The starting design is an antibody Fv that sits against a largely helical, acidic face of acyl carrier protein from a Syntrophomonadaceae bacterium. Every structure and binding effect described here is computed, not measured.

Target: MREKKSTLINVIREMVAEVLEIQLSTVSLDSRFGKDLKEDSLAVTEILLQLEEKYGIDIPEDTAQDIGTVRDLVEYMEKRFKEG

Starting design: VH: EVQLQQSGPELVKPGASVKISCKASGYTSNYYTMNWMKQSPEKSLEWIGEIRSGSGSTTDNQKFKAKATLTVDKSSSTAYMQLKSLTSEDSAVYYCARKRLRYWGQGTSVTVSS VL: DIVLTQSPASLAVSLGQRATISCRASESVKFLDFNLMQWYQQKPGQPPKVLIYAASNLESGVPARFSGSGSGTDFSLNIHPVEEDDIAMYFCQQNLKRPLTFGGGTKLEIK

The two are predicted to dock like this:
């Protein structure tokens, strides 16, 4: 179930692109959901929901408030895998 | 602003297969999740499944797993649903939808008659 | 599967009055800060049109006389004032768990 970091980054970038319906090339680790990708906390929440389903993890309440960039999302998932 | 165009109506015999297409027009990305729904007369909508355009992976409603096959053509931004071994119970209007079911195609009527 | 139970199955309302449609989920559809319930209007021969997303957010281009409320398992769609253009079927739908599921629908008529 655990992923290499490079694989996890690519999975998350692809999922972000698919949920937001934007080109993969515009999704970088430093992309900000609000400013760069023009999305709100509902969109981040939907990405987290899909990650929860894909990896079978529980997402704590208020997690979306701490996720501002794609990098934050990757680091959040790495933390969950270590704890899980 | 995303418009989803589905292929036209199908009138087919029992046992046949049909392949319904769904193509986005206007400004859109090649990365999306396409959902498919069935609506029979007098029935609520039923979700058939979804396909992710990047990986081609699917999540299927178990009820339709043996009936429907979902695919995408990445080069044309077109998603497909194939329905096989058709019976009269498969007669319905079929919809595609994107962006968490917020943008819907116009529907494709499938009529199975002998 | 999350079962969505709509009531009433049909509703007749005078022009200018309030229509209220209920949707009850068999389990909570809340995830983090959002209730993942959507509402649709469907007129004959047309695809469903989204009215409300995330329980209470009005979709762009939808008149303000439509509103959604509720949380957890109990949700409502309100139409006030009801206009002749509102004659349609209305569906709730949850986006929390696969398979995605729909309510059975409510037919709105003008009396």
């Amino acid at each position: 179930m655990r992923e290499k970091k490079s694989t996890l980054i690519n999975v998350i970038r692809e999922m972000v692109a698919e949920v937001l319906e934007i080109q993969l090339s515009t999704v970088s680790l430093d992309s900000r959901f609000g400013k760069d990708l023009k999305e709100d906390s509902l969109a981040v929440t939907e990405i987290l929901l899909q990650l929860e389903e894909k990896y079978g993890i529980d997402i704590p309440e208020d997690t979306a408030q701490d996720i501002g960039t794609v990098r934050d999302l990757v680091e959040y998932m790495e933390k969950r895998f270590k704890e899980g | 602003e995303v418009q989803l165009q589905q292929s036209g109506p199908e009138l087919v015999k029992p046992g046949a297969s049909v392949k319904i297409s769904c193509k986005a027009s206007g400004y859109t990305s090649n990365y999306y999740t396409m959902n498919w729904m069935k609506q029979s007369p007098e029935k609520s909508l039923e979700w058939i499944g979804e396909i992710r355009s990047g990986s081609g992976s699917t999540t299927d409603n178990q009820k339709f797993k043996a009936k429907a096959t979902l695919t995408v053509d990445k080069s044309s931004s077109t998603a497909y649903m194939q329905l096989k071994s058709l019976t009269s119970e498969d007669s319905a209007v079929y919809y595609c939808a994107r962006k968490r079911l917020r943008y819907w195609g116009q529907g494709t009527s499938v009529t199975v008659s002998s | 599967d999350i079962v969505l139970t709509q009531s009433p199955a049909s509703l007749a309302v005078s022009l200018g009055q309030r229509a209220t449609i209920s949707c009850r989920a068999s389990e909570s559809v809340k995830f983090l800060d959002f209730n993942l319930m959507q509402w649709y209007q469907q007129k004959p021969g047309q695809p469903p049109k989204v009215l409300i997303y995330a329980a209470s957010n009005l979709e762009s281009g939808v008149p303000a006389r439509f509103s959604g409320s509720g949380s957890g398992t109990d949700f409502s769609l309100n139409i006030h004032p009801v206009e002749e253009d509102d004659i349609a079927m209305y569906f709730c739908q949850q986006n929390l768990k696969r398979p995605l599921t729909f309510g059975g629908g409510t037919k709105l008529e003008i009396k």

The VH loops meet target E18, E21 and E46, while VL covers a more hydrophobic stretch around target L42, T45 and L49. Binder residues are marked VH or VL, and numbering runs sequentially along each chain.

## Variant 1

Problem: VH Y31 rests against target E14, A17, E18, Q23 and L24, and VL L32 against target T45, I59 and E61. What do VH Y31I and VL L32G do together?

Solution: The pair is expected to hurt binding. Isoleucine keeps only target A17 and E18, and glycine just grazes target E61. Lost packing is the likely cause, though either substitution could be responsible.

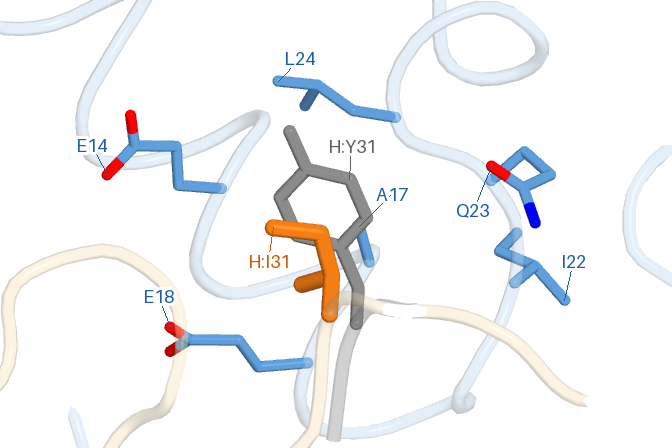
VH Y31I near target E14, A17 and E18, with the old side chain gray, the new one orange and target residues blue. In every panel, a dashed line is a polar contact in that particular model; the text goes by what most predictions agree on, which may be fewer bonds.

## Variant 2

Problem: VH K99 lies against target E21 and hydrogen-bonds to it through the backbone. Does VH K99R change anything?

Solution: Predicted affinity stays about level, so lysine remains. Arginine preserves those contacts and adds a salt bridge to target E39, without evident benefit.

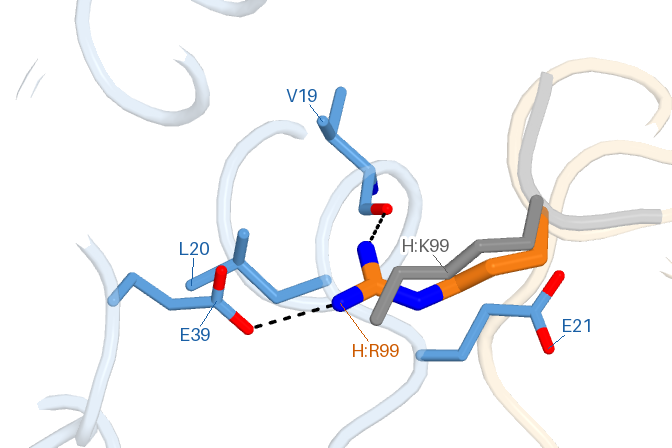
VH K99R beside target E21 and E39.

## Variant 3

Problem: VH R52 touches target E18, and VH G54 makes a backbone hydrogen bond to it. What follows from VH R52K with VH G54Y?

Solution: Little changes in predicted binding, and neither is kept. Tyrosine loses the backbone bond, but lysine still touches target E18 and hydrogen-bonds to target Q50, while VH K99 pairs with target E39. Gains and losses may cancel.

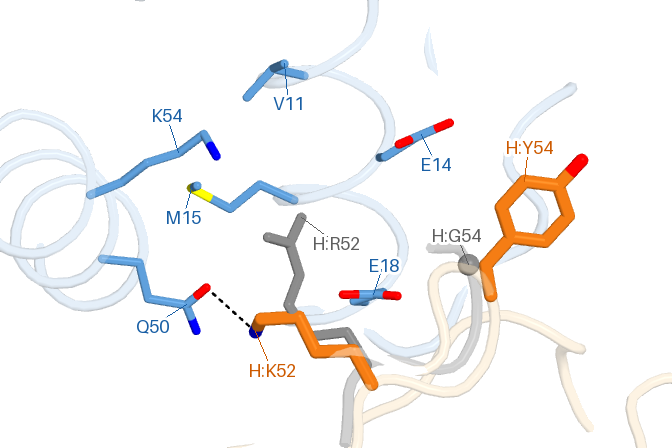
VH R52K and VH G54Y near target E14, E18 and Q50.

## Variant 4

Problem: VH Y31 covers the patch around target A17, and VH R98 forms a salt bridge with target E21. How do VH Y31S and VH R98E fare?

Solution: This variant is predicted to bind far more weakly. Serine touches only target E18, and the new glutamate sits near target E21. Charge repulsion and lost packing plausibly both contribute.

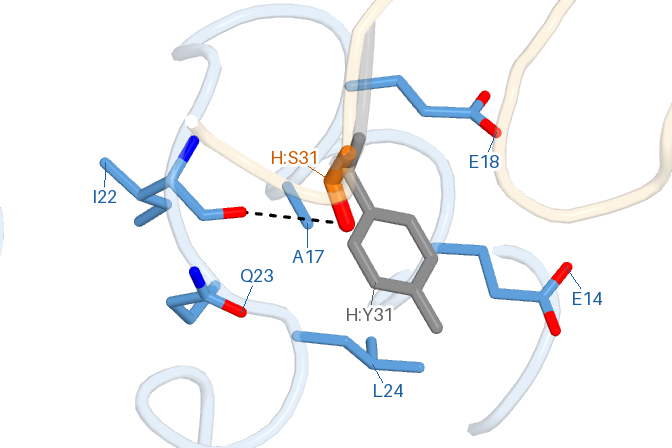
VH Y31S near target A17, E18 and L24.

## Variant 5

Problem: VH G54 bonds to target E18 through its backbone. What does VH G54V do alone?

Solution: No real change in affinity is expected, and glycine stays. Valine loses the bond and only brushes target E14 and E18, while VH Y31 loses contact with target E14. Both lost interactions appear dispensable.

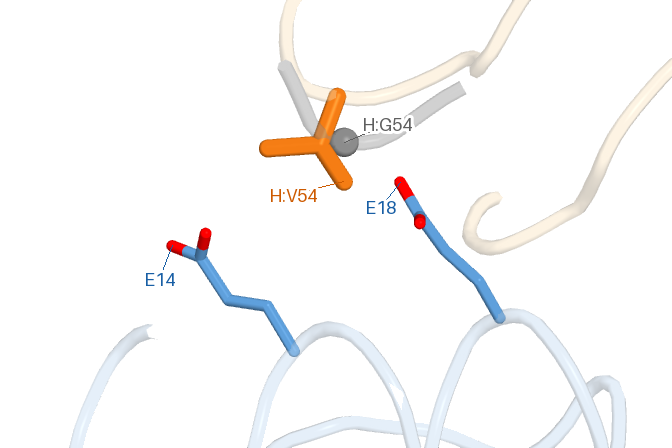
VH G54V beside target E14 and E18.

## Variant 6

Problem: VH Y32 leans on target E21. What happens when VH Y32F removes its hydroxyl?

Solution: The prediction is essentially unchanged, so tyrosine stays. Phenylalanine also leans on target E21, suggesting that the ring supplies the contact.

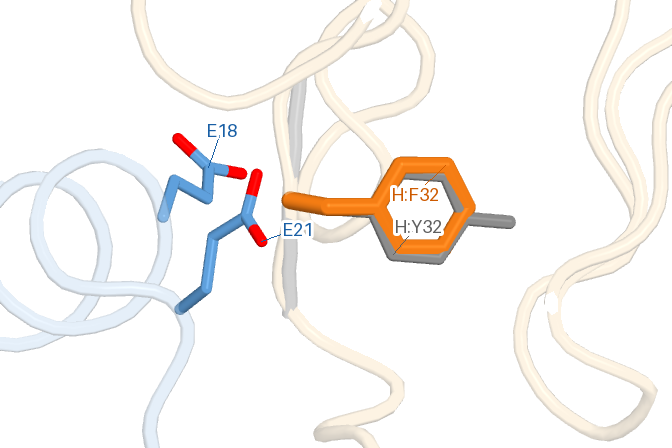
VH Y32F beside target E18 and E21.

## Variant 7

Problem: VH Y31 and VH R52 both touch target E18, with the tyrosine also covering its neighbors. What is the effect of VH Y31E plus VH R52D?

Solution: Together they are expected to reduce affinity. Glutamate reaches only target A17 and E18, and aspartate brings negative charge close to that same E18. Acids probably suit this acidic patch poorly, although their separate effects are unknown.

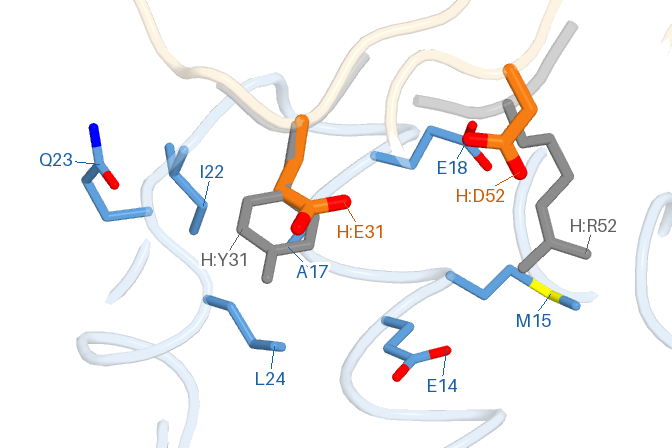
VH Y31E and VH R52D near target E14, A17 and E18.

## Variant 8

Problem: VL R98, distinct from VH R98, makes only glancing contact with target E53. Does VL R98K matter?

Solution: It brings a predicted gain and is carried forward in the best design so far. Lysine settles against target E53 and forms a salt bridge. Since the charge is unchanged, better placement is the likely explanation.

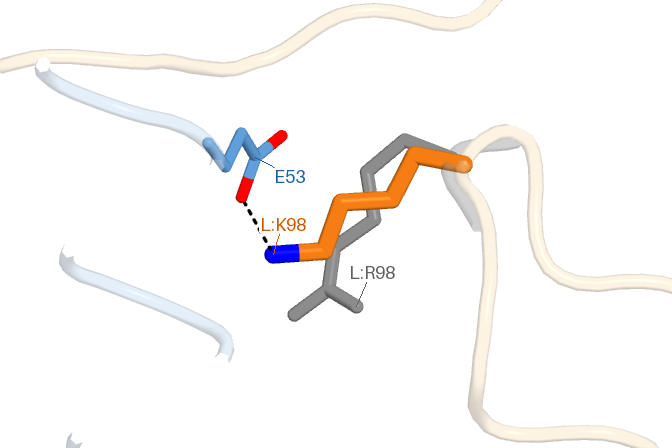
VL R98K beside target E53.

## Variant 9

Problem: VH K99 still contacts target E21. With VL K98 in place, what does VH K99R do?

Solution: Predicted binding roughly matches the best design so far, and the substitution is dropped. Arginine adds a salt bridge to target E39 and a hydrogen bond to the backbone of target V19. The cost of shedding water may offset these bonds.

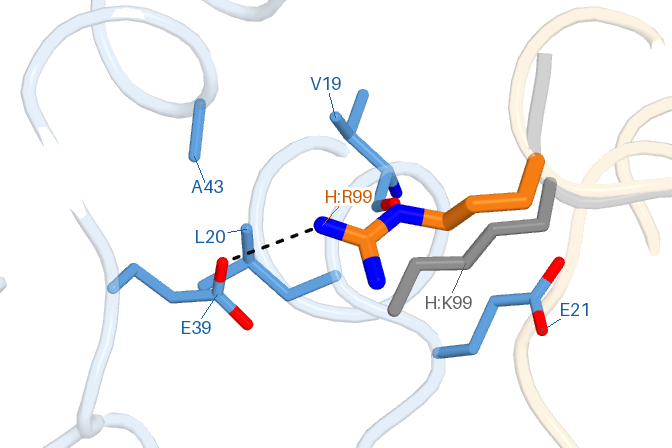
VH K99R near target V19, E21 and E39.

## Variant 10

Problem: VL A54 sits against target L42. How does VL A54V affect binding?

Solution: The result is a predicted loss. Valine still touches target L42, and the contacts offer no clear explanation. Its branched side chain may fit less comfortably.

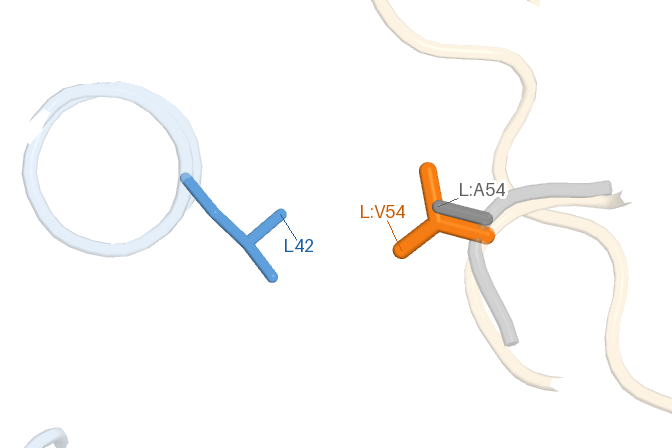
VL A54V beside target L42.

## Variant 11

Problem: VL F31 nestles among target T45, L48, L49 and E52. What comes of VL F31W?

Solution: It is expected to reduce affinity sharply. The variant cannot be placed reliably on the target, so its contacts are unknown. Tryptophan may be too bulky for the space phenylalanine fills.

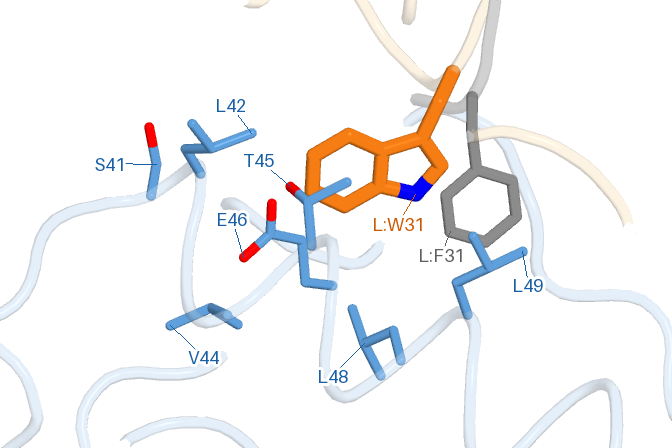
VL F31W, overlaid on the earlier design's pose, near target T45, L48 and L49.

## Variant 12

Problem: VL L96 meets target L49. Does moving the side chain's branch with VL L96I make a difference?

Solution: Expected affinity is much the same, and leucine remains. Isoleucine scarcely reaches target L49, so this particular contact probably contributes little.

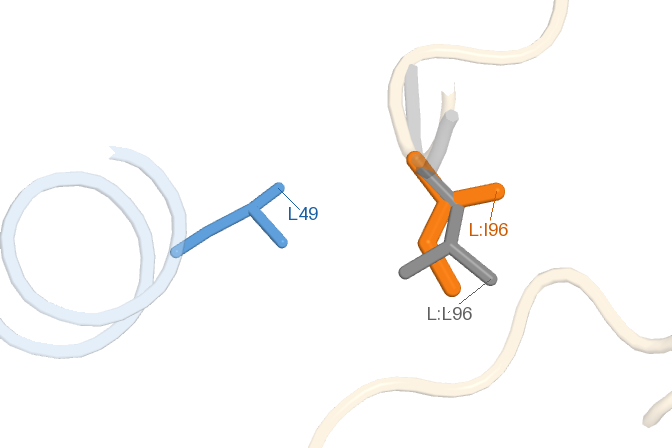
VL L96I beside target L49.

## Variant 13

Problem: In the best design so far, VH Y31 touches target E14, A17, E18 and L24. What about VH Y31M?

Solution: The substitution is predicted to be neutral and is not adopted. Methionine keeps target E14, A17 and E18, suggesting that a long nonpolar side chain can replace the ring.

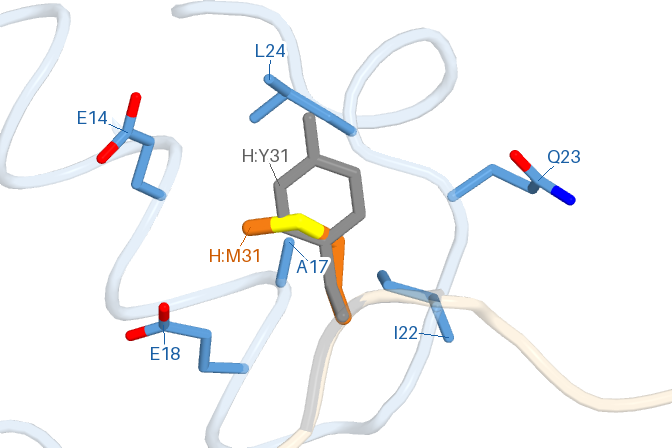
VH Y31M near target E14, A17 and E18.

## Variant 14

Problem: VH Y31 lies over target A17 and its neighbors, and VL F31 over the patch around target L48. How does VH Y31G combine with VL F31W?

Solution: A large loss is predicted, and the binding arrangement is uncertain. Because VL F31W alone gives a large predicted loss, this says little about glycine.

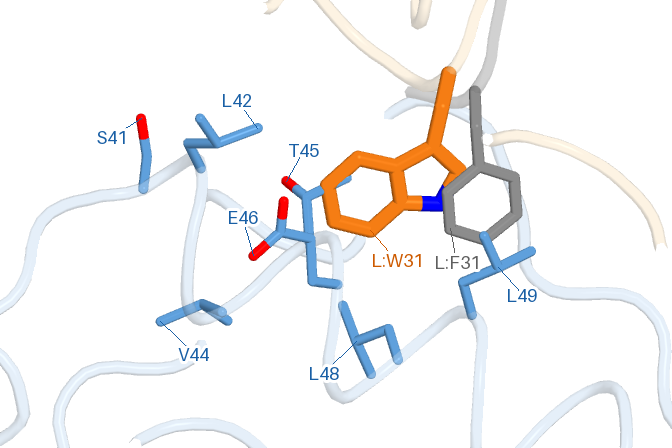
VL F31W near target T45, L48 and L49, with the variant superimposed on the earlier design's pose.

## Variant 15

Problem: VH T33 skims target E18 and E21, while VL F34 rests on target S41, L42 and T45. What do VH T33I and VL F34H do?

Solution: The pair is expected to enhance affinity, and both are kept. Isoleucine packs against target E18. Histidine retains the ring's contacts and hydrogen-bonds to target S41 and the backbone of target L42. Elsewhere, VH R52 bonds to target Q50 and VL L32 reaches target L48. Added packing and hydrogen bonding probably help, but neither substitution is tested alone.

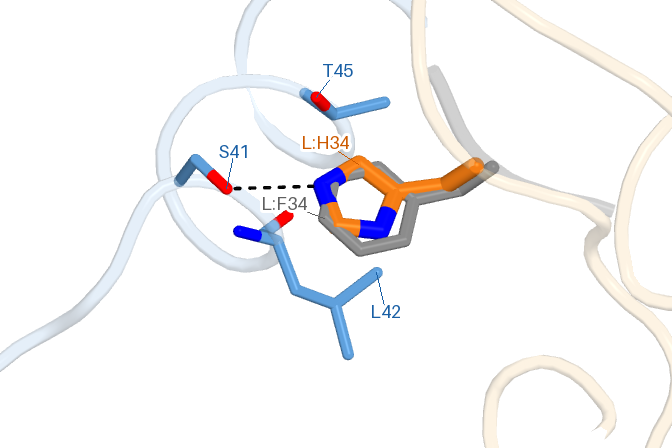
VL F34H beside target S41, L42 and T45.

## What the target favors

The best design overall carries VH T33I, VL F34H and VL R98K. It has a confidently modelled interface and is predicted to bind more tightly than the starting design.

Final design: VH: EVQLQQSGPELVKPGASVKISCKASGYTSNYYIMNWMKQSPEKSLEWIGEIRSGSGSTTDNQKFKAKATLTVDKSSSTAYMQLKSLTSEDSAVYYCARKRLRYWGQGTSVTVSS VL: DIVLTQSPASLAVSLGQRATISCRASESVKFLDHNLMQWYQQKPGQPPKVLIYAASNLESGVPARFSGSGSGTDFSLNIHPVEEDDIAMYFCQQNLKKPLTFGGGTKLEIK

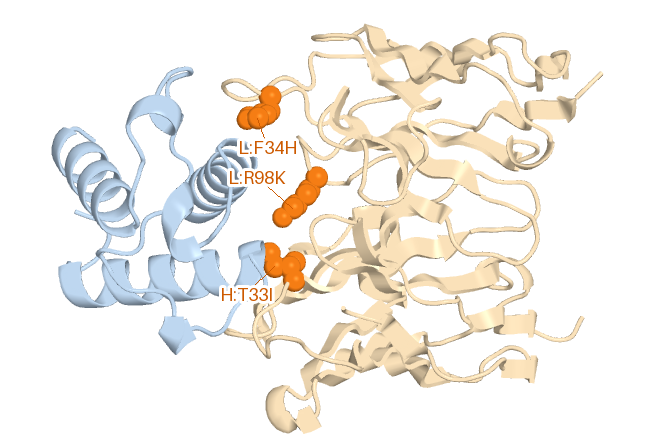
The final complex, with the target pale blue, the binder pale orange and the substituted side chains as orange spheres.

The predictions favor well-placed positive charges facing the target's glutamates: VH R52 at E18, VH R98 at E21, VH K99 at E39, VH R100 at E46 and VL K98 at E53. Only the last is supported by a gain from a single substitution, and extra salt bridges do not automatically help.

They also favor close packing along the target helix from S41 to E52, with phenylalanine at VL 31, alanine at VL 54 and probably leucine at VL 32. A hydrogen-bonding histidine at VL 34 is favored together with isoleucine at VH 33. VH 31 accepts tyrosine or methionine, while VH 32, VH 54 and VL 96 tolerate the replacements tried.

The predictions argue against extra bulk at VL 31 or VL 54. Less directly, through paired substitutions, they also argue against trimming VH 31 or VL 32 and against placing acids opposite target E18 and E21.